# A minibinder against a DUF5131 domain-containing protein

Our target is a DUF5131 domain-containing protein from Bacillota.

Target sequence: MTSMSDFSDWEEEWRTSVFDKISENPQHVFLFLTKRPEYIQFETDLNQVWIGITVTTEREKSRIAAMRENIKENNYFITFEPLFGELGSLDLDGIGWVVIGTETGNRKGEITAEKEWIINIARQAKVKNVPVFMKESLLDIVGEENMLQELPKGFR

Starting minibinder: MEEFINIDGINVRVKFPKGIPESSREELVERFVKVFRKSKFSPKSPFPKLFMFILNPAELPGLSSDSPILVLVEIEDENSLDVDFYPQ

Predicted structure:
């Protein structure tokens, strides 16, 4: 395994060790992120565990269906960060939280998200009663009146 | 505003709520450090990319004394964390 940050790369021994620590901390919420949900078969009954995927472009939308297929009976979230384009229609059934962000660094060739891309995601999430969390970098793009920093009920 | 601190060899970038007095910033960090150490998580071990604490910051100057604070922690690399405080 070459990356400790992607849940799909964890060995079973590491996964067991981390989950033992999670069980010792029932007051906290733990979010695991992957770009490769198709490589995971996973299930847990721990309500404080959230599994999420990164979707930054239209072609990555298939990760949403793959997450449901391979990672059953979990609290799901999606991070649209960094958002690199318009995503169109999203299937947000069963998704408990969405996070939206954009590149804000000084890297050459960086893509800054457009307001319409962000609002499209937020609108679809609202239709499905999915809380939306917009990273602070979006404030200058969507304006204060459109900023959302909502949390799922299970985080309380 | 942000501040850089070191906790047990880990470099931590901390972002504070706007308008918070310096004494409240120091206490907020101290409370976070206690919770973080009790959790026994480290960026050097298998670890969630992102996790959250809820702090009950009773009697912090410049913040509501009864409002919980969401602490969002993100691992940047094996030696670095970002910590954001969101008063509710």
């Amino acid at each position: 395994m070459t990356s400790m940050s992607d849940f799909s790369d964890w060995e079973e021994e590491w996964r067991t060790s981390v989950f033992d620590k999670i069980s010792e901390n029932p007051q906290h919420v733990f979010l695991f992120l992957t770009k490769r949900p198709e490589y995971i078969q996973f299930e847990t009954d721990l309500n404080q565990v959230w599994i999420g995927i990164t979707v930054t472009t239209e072609r990555e939308k298939s990760r949403i269906a793959a997450m449901r297929e391979n990672i059953k009976e979990n609290n799901y979230f999606i991070t649209f960060e960094p958002l690199f384009g318009e995503l169109g229609s999203l299937d947000l059934d069963g998704i408990g939280w969405v996070v939206i962000g954009t590149e804000t660094g000084n890297r050459k060739g960086e893509i800054t998200a457009e307001k319409e891309w962000i609002i499209n995601i937020a609108r679809q999430a609202k239709v499905k009663n999915v809380p939306v969390f917009m990273k602070e970098s979006l404030l200058d793009i969507v304006g204060e009146e459109n900023m959302l920093q909502e949390l799922p009920k299970g985080f309380r | 505003m942000e501040e850089f601190i070191n906790i047990d060899g880990i470099n931590v970038r901390v972002k504070f709520p706007k308008g918070i007095p310096e004494s409240s910033r120091e206490e907020l960090v101290e409370r976070f450090v206690k919770v973080f150490r009790k959790s026994k998580f480290s960026p050097k071990s298998p670890f969630p990319k992102l996790f959250m604490f809820i702090l009950n910051p009773a009697e912090l100057p410049g913040l509501s004394s009864d409002s919980p604070i969401l602490v969002l922690v993100e691992i940047e690399d094996e030696n670095s964390l970002d910590v954001d405080f969101y008063p509710q």

Every structure and binding outcome here is a computed prediction, and none is measured in the lab.

## The binder's first helix and nearby positions

Trial 1 makes two swaps in the binder, F47W and K49F, and predicted affinity stays about level. The starting design cannot be placed reliably on the target, so we have no old contacts to compare. Here W47, in a loop, rests against the target's V18 and K21, while F49, on the binder's third strand, meets the target's S5. We keep the starting design.

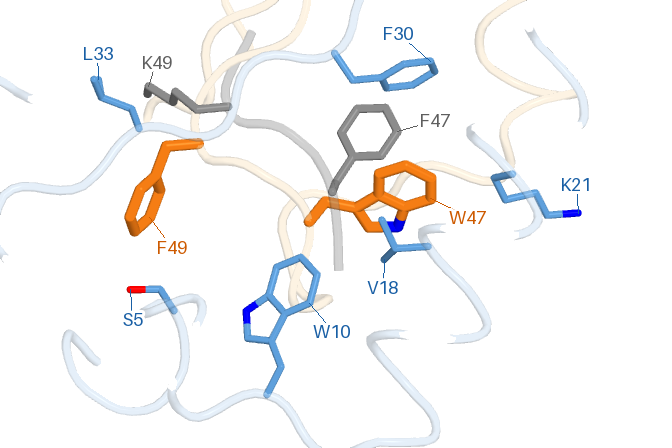
F47W and K49F near the target's S5, V18 and K21, with old side chains in gray, new ones in orange and target residues in blue. Dashes in these pictures mark polar contacts in a single prediction; the text counts only contacts that most of the models share.

Trial 2 combines K38Y and K49E, and the prediction hardly moves. Y38, on the binder's first helix, lies against the target's N25, and E49 only grazes the target's S5 and L33. Neither swap is kept.

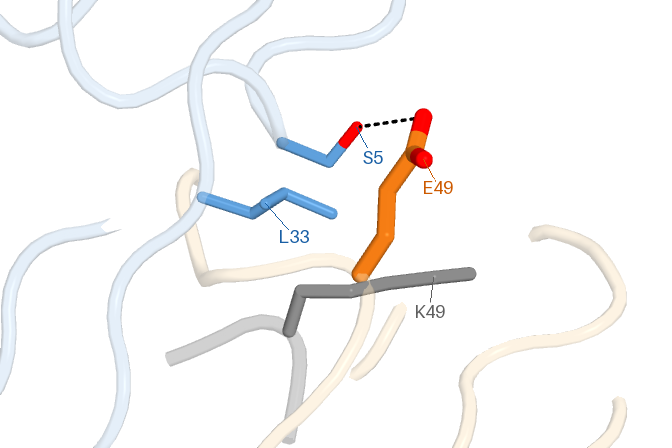
K49E with the target's S5 and L33.

Trial 3, with S39I and N56E, brings a predicted gain. I39, on the same helix, brushes the target's K21 and N25, while E56, in a loop, has no lasting contact. Isoleucine offers more nonpolar surface than serine, but such light touches explain little, and we cannot divide the credit. This becomes the running best.

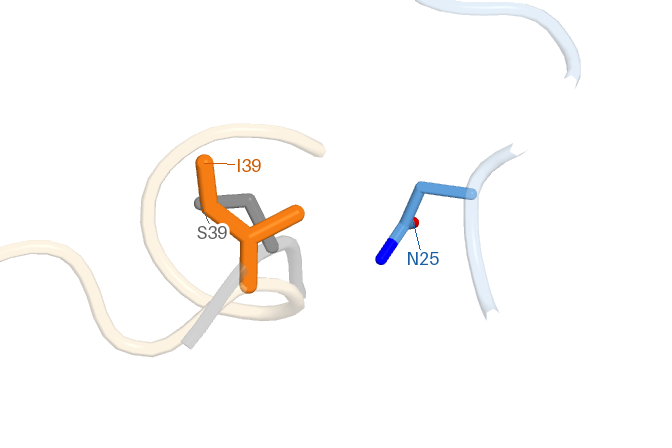
S39I with the target's N25.

## The binder's third strand

Trial 4 is L50N, and predicted affinity is lower. In the running best, L50 forms a backbone-to-backbone hydrogen bond with the target's L31, as paired strands do, and its side chain nestles against that same leucine. With asparagine, the binder has no dependable placement. A polar amide is probably a poor substitute at this greasy contact, and L50 stays.

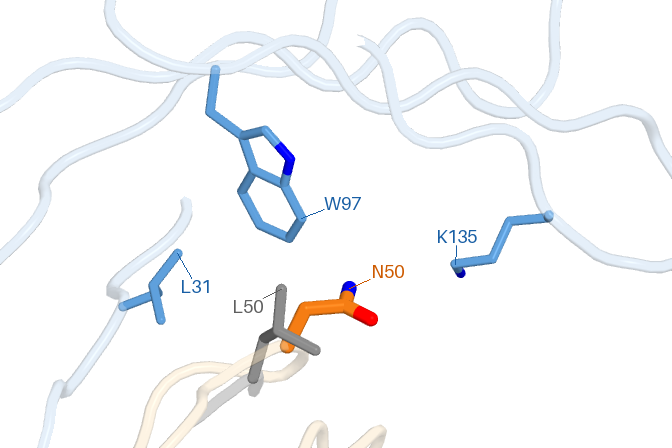
L50N, laid onto the earlier design's pose, with the target's L31, W97 and K135.

Trial 5 moves along the strand to I54Q, with no real change in the prediction. The backbone of I54 hydrogen-bonds to the target's H28, whereas Q54 holds no steady contact. Elsewhere, the binder's M52 trades the target's L151 for W97, and the binder's Y86 also loses L151. The running best stands.

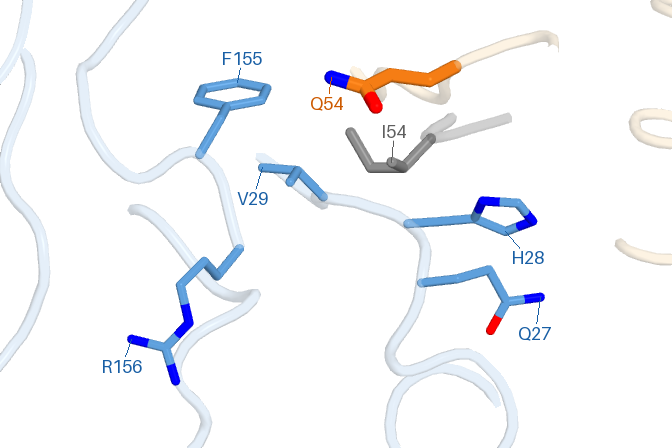
I54Q with the target's Q27, H28 and F155.

Trial 6 tries L50S, for a large predicted loss. The binder again has no trustworthy position, where leucine gives it a hydrogen bond and nonpolar contact with the target's L31. Serine can make the same backbone bond in principle, so the likely trouble is its small, polar side chain. We discard it.

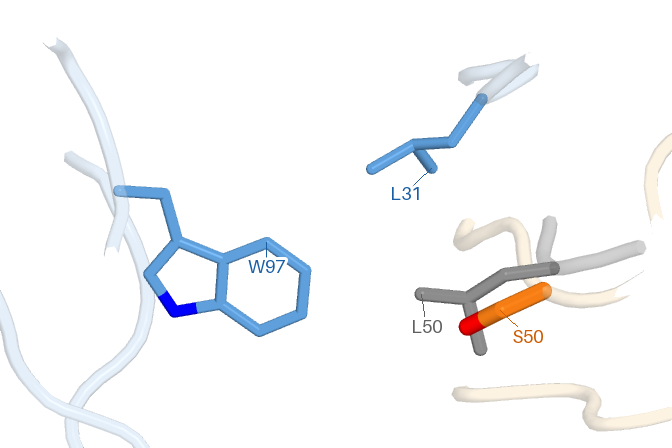
L50S, laid onto the earlier design's pose, with the target's L31 and W97.

Trial 7 pairs F51Y with E74M and comes out far behind in the prediction. Beforehand, F51 leans on the target's F30, and E74, on the binder's sixth strand, forms a salt bridge with the target's K135, though it also sits near the like-charged E81. Afterward, the binding arrangement is uncertain. The added hydroxyl may disturb the aromatic contact, the missing charge may hurt, or both. Neither swap survives.

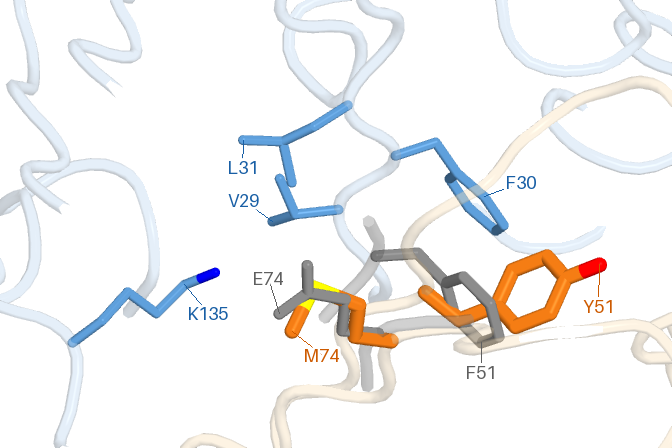
F51Y and E74M, laid onto the earlier design's pose, with the target's F30 and K135.

## The strand and the loop leading into it

Trial 8 introduces F47Y and F53L, and predicted affinity is higher. F47 lies against the target's F30. Y47 instead contacts the target's M4 and S5 and makes a backbone-to-backbone hydrogen bond with M4. On the strand, L53 keeps the contact that phenylalanine has with the target's H28. The loop's new attachment is a plausible reason for the gain, but neither swap is tested alone. Both enter the running best.

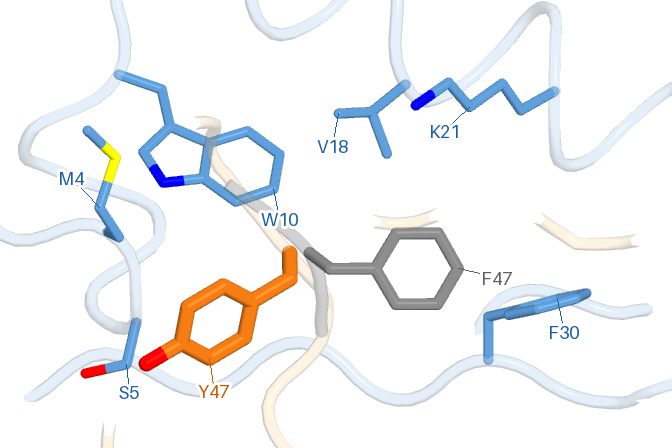
F47Y with the target's M4, S5 and F30.

Trial 9, L50M, finishes about even in the prediction. L50 by now touches the target's W97 as well as L31. Methionine keeps both contacts and the backbone bond, and also reaches the target's F77. Set this beside asparagine and serine, and the position appears to need a sizable nonpolar side chain, with some freedom in shape. We stay with leucine.

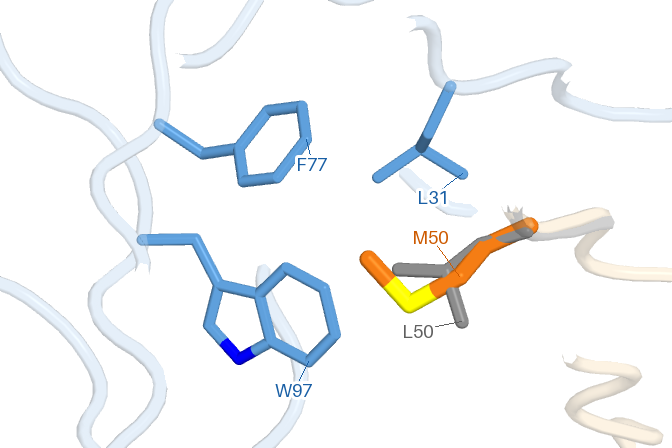
L50M with the target's L31, F77 and W97.

Trial 10 makes the swap M52L and comes out ahead in the prediction. Both residues form a backbone hydrogen bond with the target's V29 and press against V29 and F155. Leucine exchanges the target's L151 for P152, and the binder's I54 gains contact with F155. The branched, less flexible side chain may settle more snugly into this nonpolar patch. L52 is carried forward.

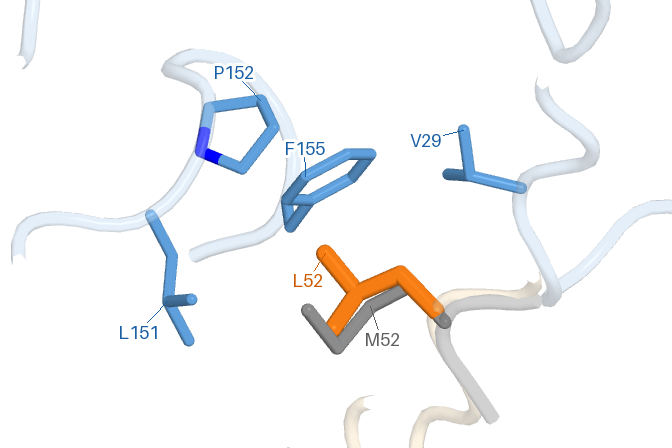
M52L with the target's V29, L151, P152 and F155.

## Around the paired strands

In trial 11, P48V and L72M together give a large predicted loss. P48, in the loop, touches the target's F30 and F32, but valine keeps only F32. L72, on the sixth strand, touches the target's W97 and F133, while methionine meets W97 and K135.

The whole binder shifts. Its L52 picks up the target's L31, but its K49 loses a backbone bond to that residue, its F41 leaves K21, and its Y47 no longer rests on M4. Proline's rigid ring may hold the loop in shape, or leucine may fit the aromatic patch better. We cannot separate the two, and we keep neither swap.

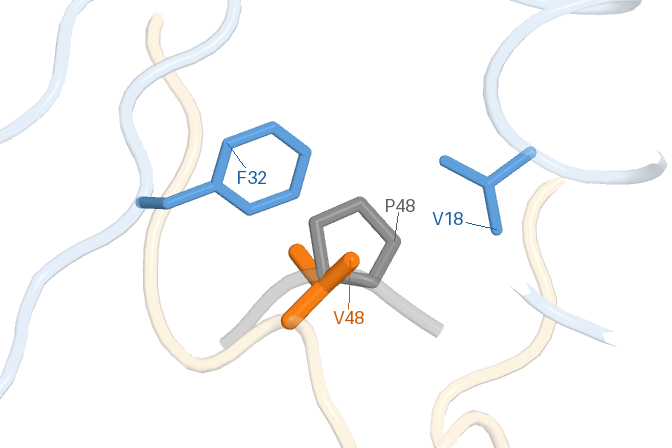
P48V with the target's V18 and F32, the old binder laid onto the new pose.

Trial 12 tests I39E with K49I, and predicted affinity is much lower. In the running best, I39 sits against the target's N25, and K49 lies along the target's L33 while its backbone bonds to L31. The variant has no reliable fit. One swap adds a negative charge and the other removes a positive one, and either could be responsible. Both are dropped.

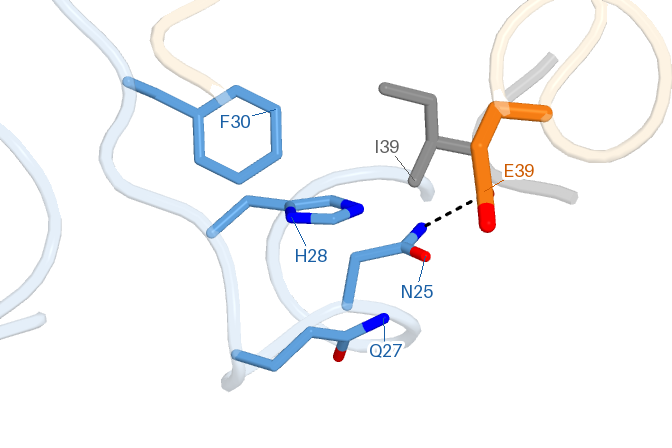
I39E with the target's N25, Q27, H28 and F30.

Trial 13 takes K49F by itself, and it falls far behind in the prediction. Phenylalanine keeps both the backbone bond to the target's L31 and the contact with L33. The losses are elsewhere: the binder's I39, Y47 and L72 part from the target's N25, S5 and W97, respectively. Perhaps the bulky ring disturbs an established fit. That would square with the level results for K49F and K49E in the first two trials, where they accompany other swaps and the starting design has no clear fit to disturb. K49 stays.

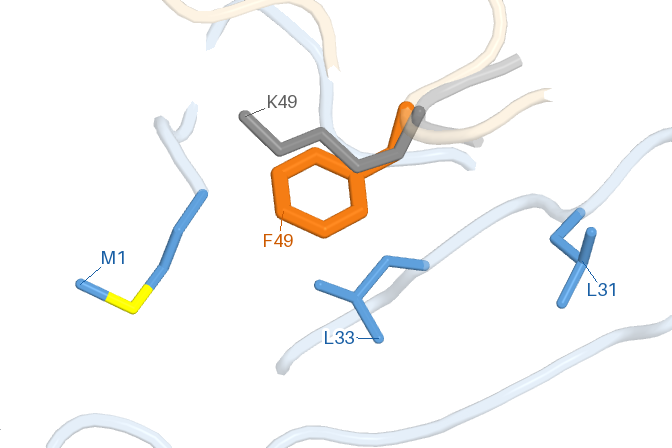
K49F with the target's L31 and L33.

## Along the target's Q27 to L31

Trial 14 returns to I54Q, and the result is a predicted gain. Like isoleucine, glutamine keeps a backbone hydrogen bond to the target's H28 and contact with F155. Its amide adds a hydrogen bond to the backbone of the target's Q27, which isoleucine's side chain cannot make. Remember that this swap changes little in trial 5. The binder has since acquired Y47, L52 and L53, which may position the strand so that the amide can reach. Q54 joins the running best.

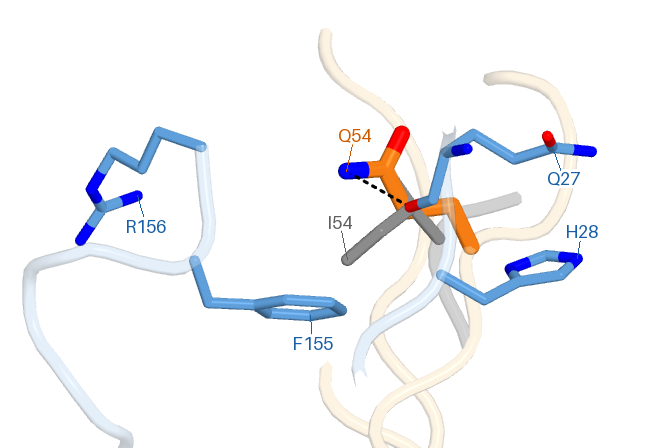
I54Q with the target's Q27, H28 and F155.

With L53V in trial 15, predicted affinity is lower. Valine still touches the target's H28, as leucine does, while the binder's I39 moves from the target's N25 to H28 and F30. The shorter side chain may leave room that the helix shifts to fill, although the contacts alone do not settle the cause. We keep L53.

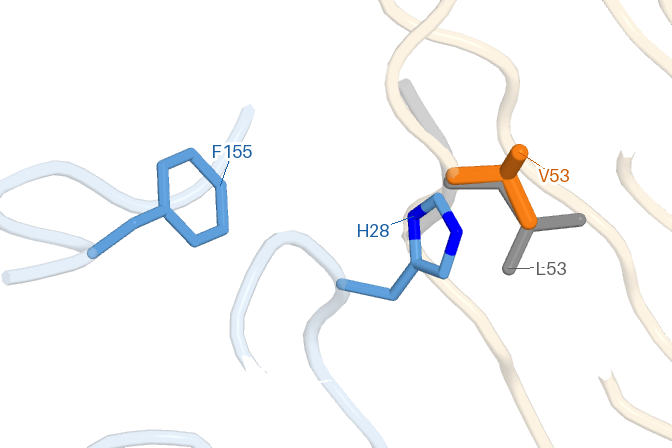
L53V with the target's H28 and F155.

Trial 16 combines L50N and Q88L, and the predicted loss is large. At the binder's tail, both glutamine and leucine only skim the target's R156. N50 retains the backbone bond and contact with the target's L31, but gives up leucine's contacts with F77 and W97. The binder slides: its I39 leaves the target's N25, its Y47 loses the bond to M4, and its L70 leaves L151. Since L50N also loses on its own in trial 4, it is the likelier cause, though Q88L may contribute. Both are set aside.

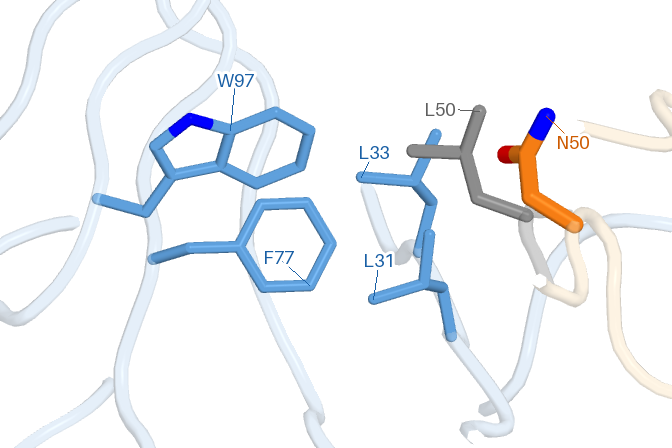
L50N with the target's L31, F77 and W97.

## The whole interface

The overall best is the design from trial 14, carrying S39I, F47Y, M52L, F53L, I54Q and N56E. It comes out far ahead of the start in the prediction, and its interface is modelled with confidence.

Final sequence: MEEFINIDGINVRVKFPKGIPESSREELVERFVKVFRKIKFSPKSPYPKLFLLQLEPAELPGLSSDSPILVLVEIEDENSLDVDFYPQ

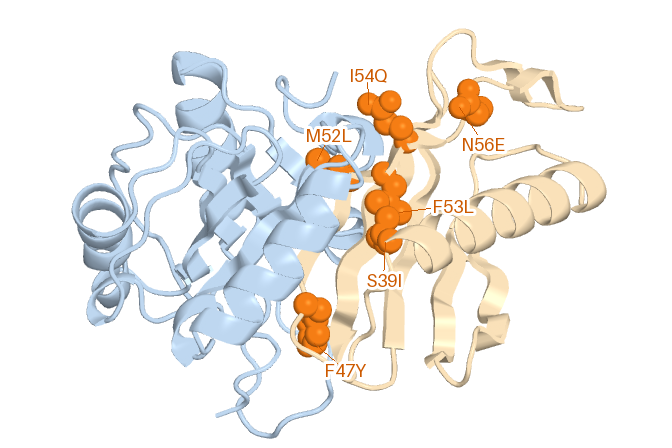
The final complex, with the target in pale blue, the binder in pale orange and the side chains that differ from the start as orange spheres.

So what does this target want? The predictions favor a binder strand paired with the target's V29 to L31, through backbone hydrogen bonds from binder positions 49, 50 and 52. Position 50 needs a sizable nonpolar side chain, leucine or methionine, for the target's L31, F77 and W97. Leucine at 52 suits the target's V29, P152 and F155. Between them, the binder's F51 meets the target's F30. Leucine is preferred to valine at 53, and glutamine at 54 helps when it can reach the backbone of the target's Q27.

Around that strand, the favored design places I39 against the target's N25, Y47 against M4 and S5, and P48 against F30 and F32. The binder's L70, L72 and Y86 cover the target's nonpolar W97, F133, L151 and F155, while its E74 and K15 form salt bridges with the target's K135 and E136. These assignments are less certain, because none of these positions is tested alone.

The predictions argue against asparagine or serine at binder position 50, valine at 53, and phenylalanine in place of K49 once the strand is seated. They also disfavor F51Y with E74M, P48V with L72M, and I39E with K49I, each as a pair. Above all, they favor keeping the strands paired and the nonpolar surface beside them covered.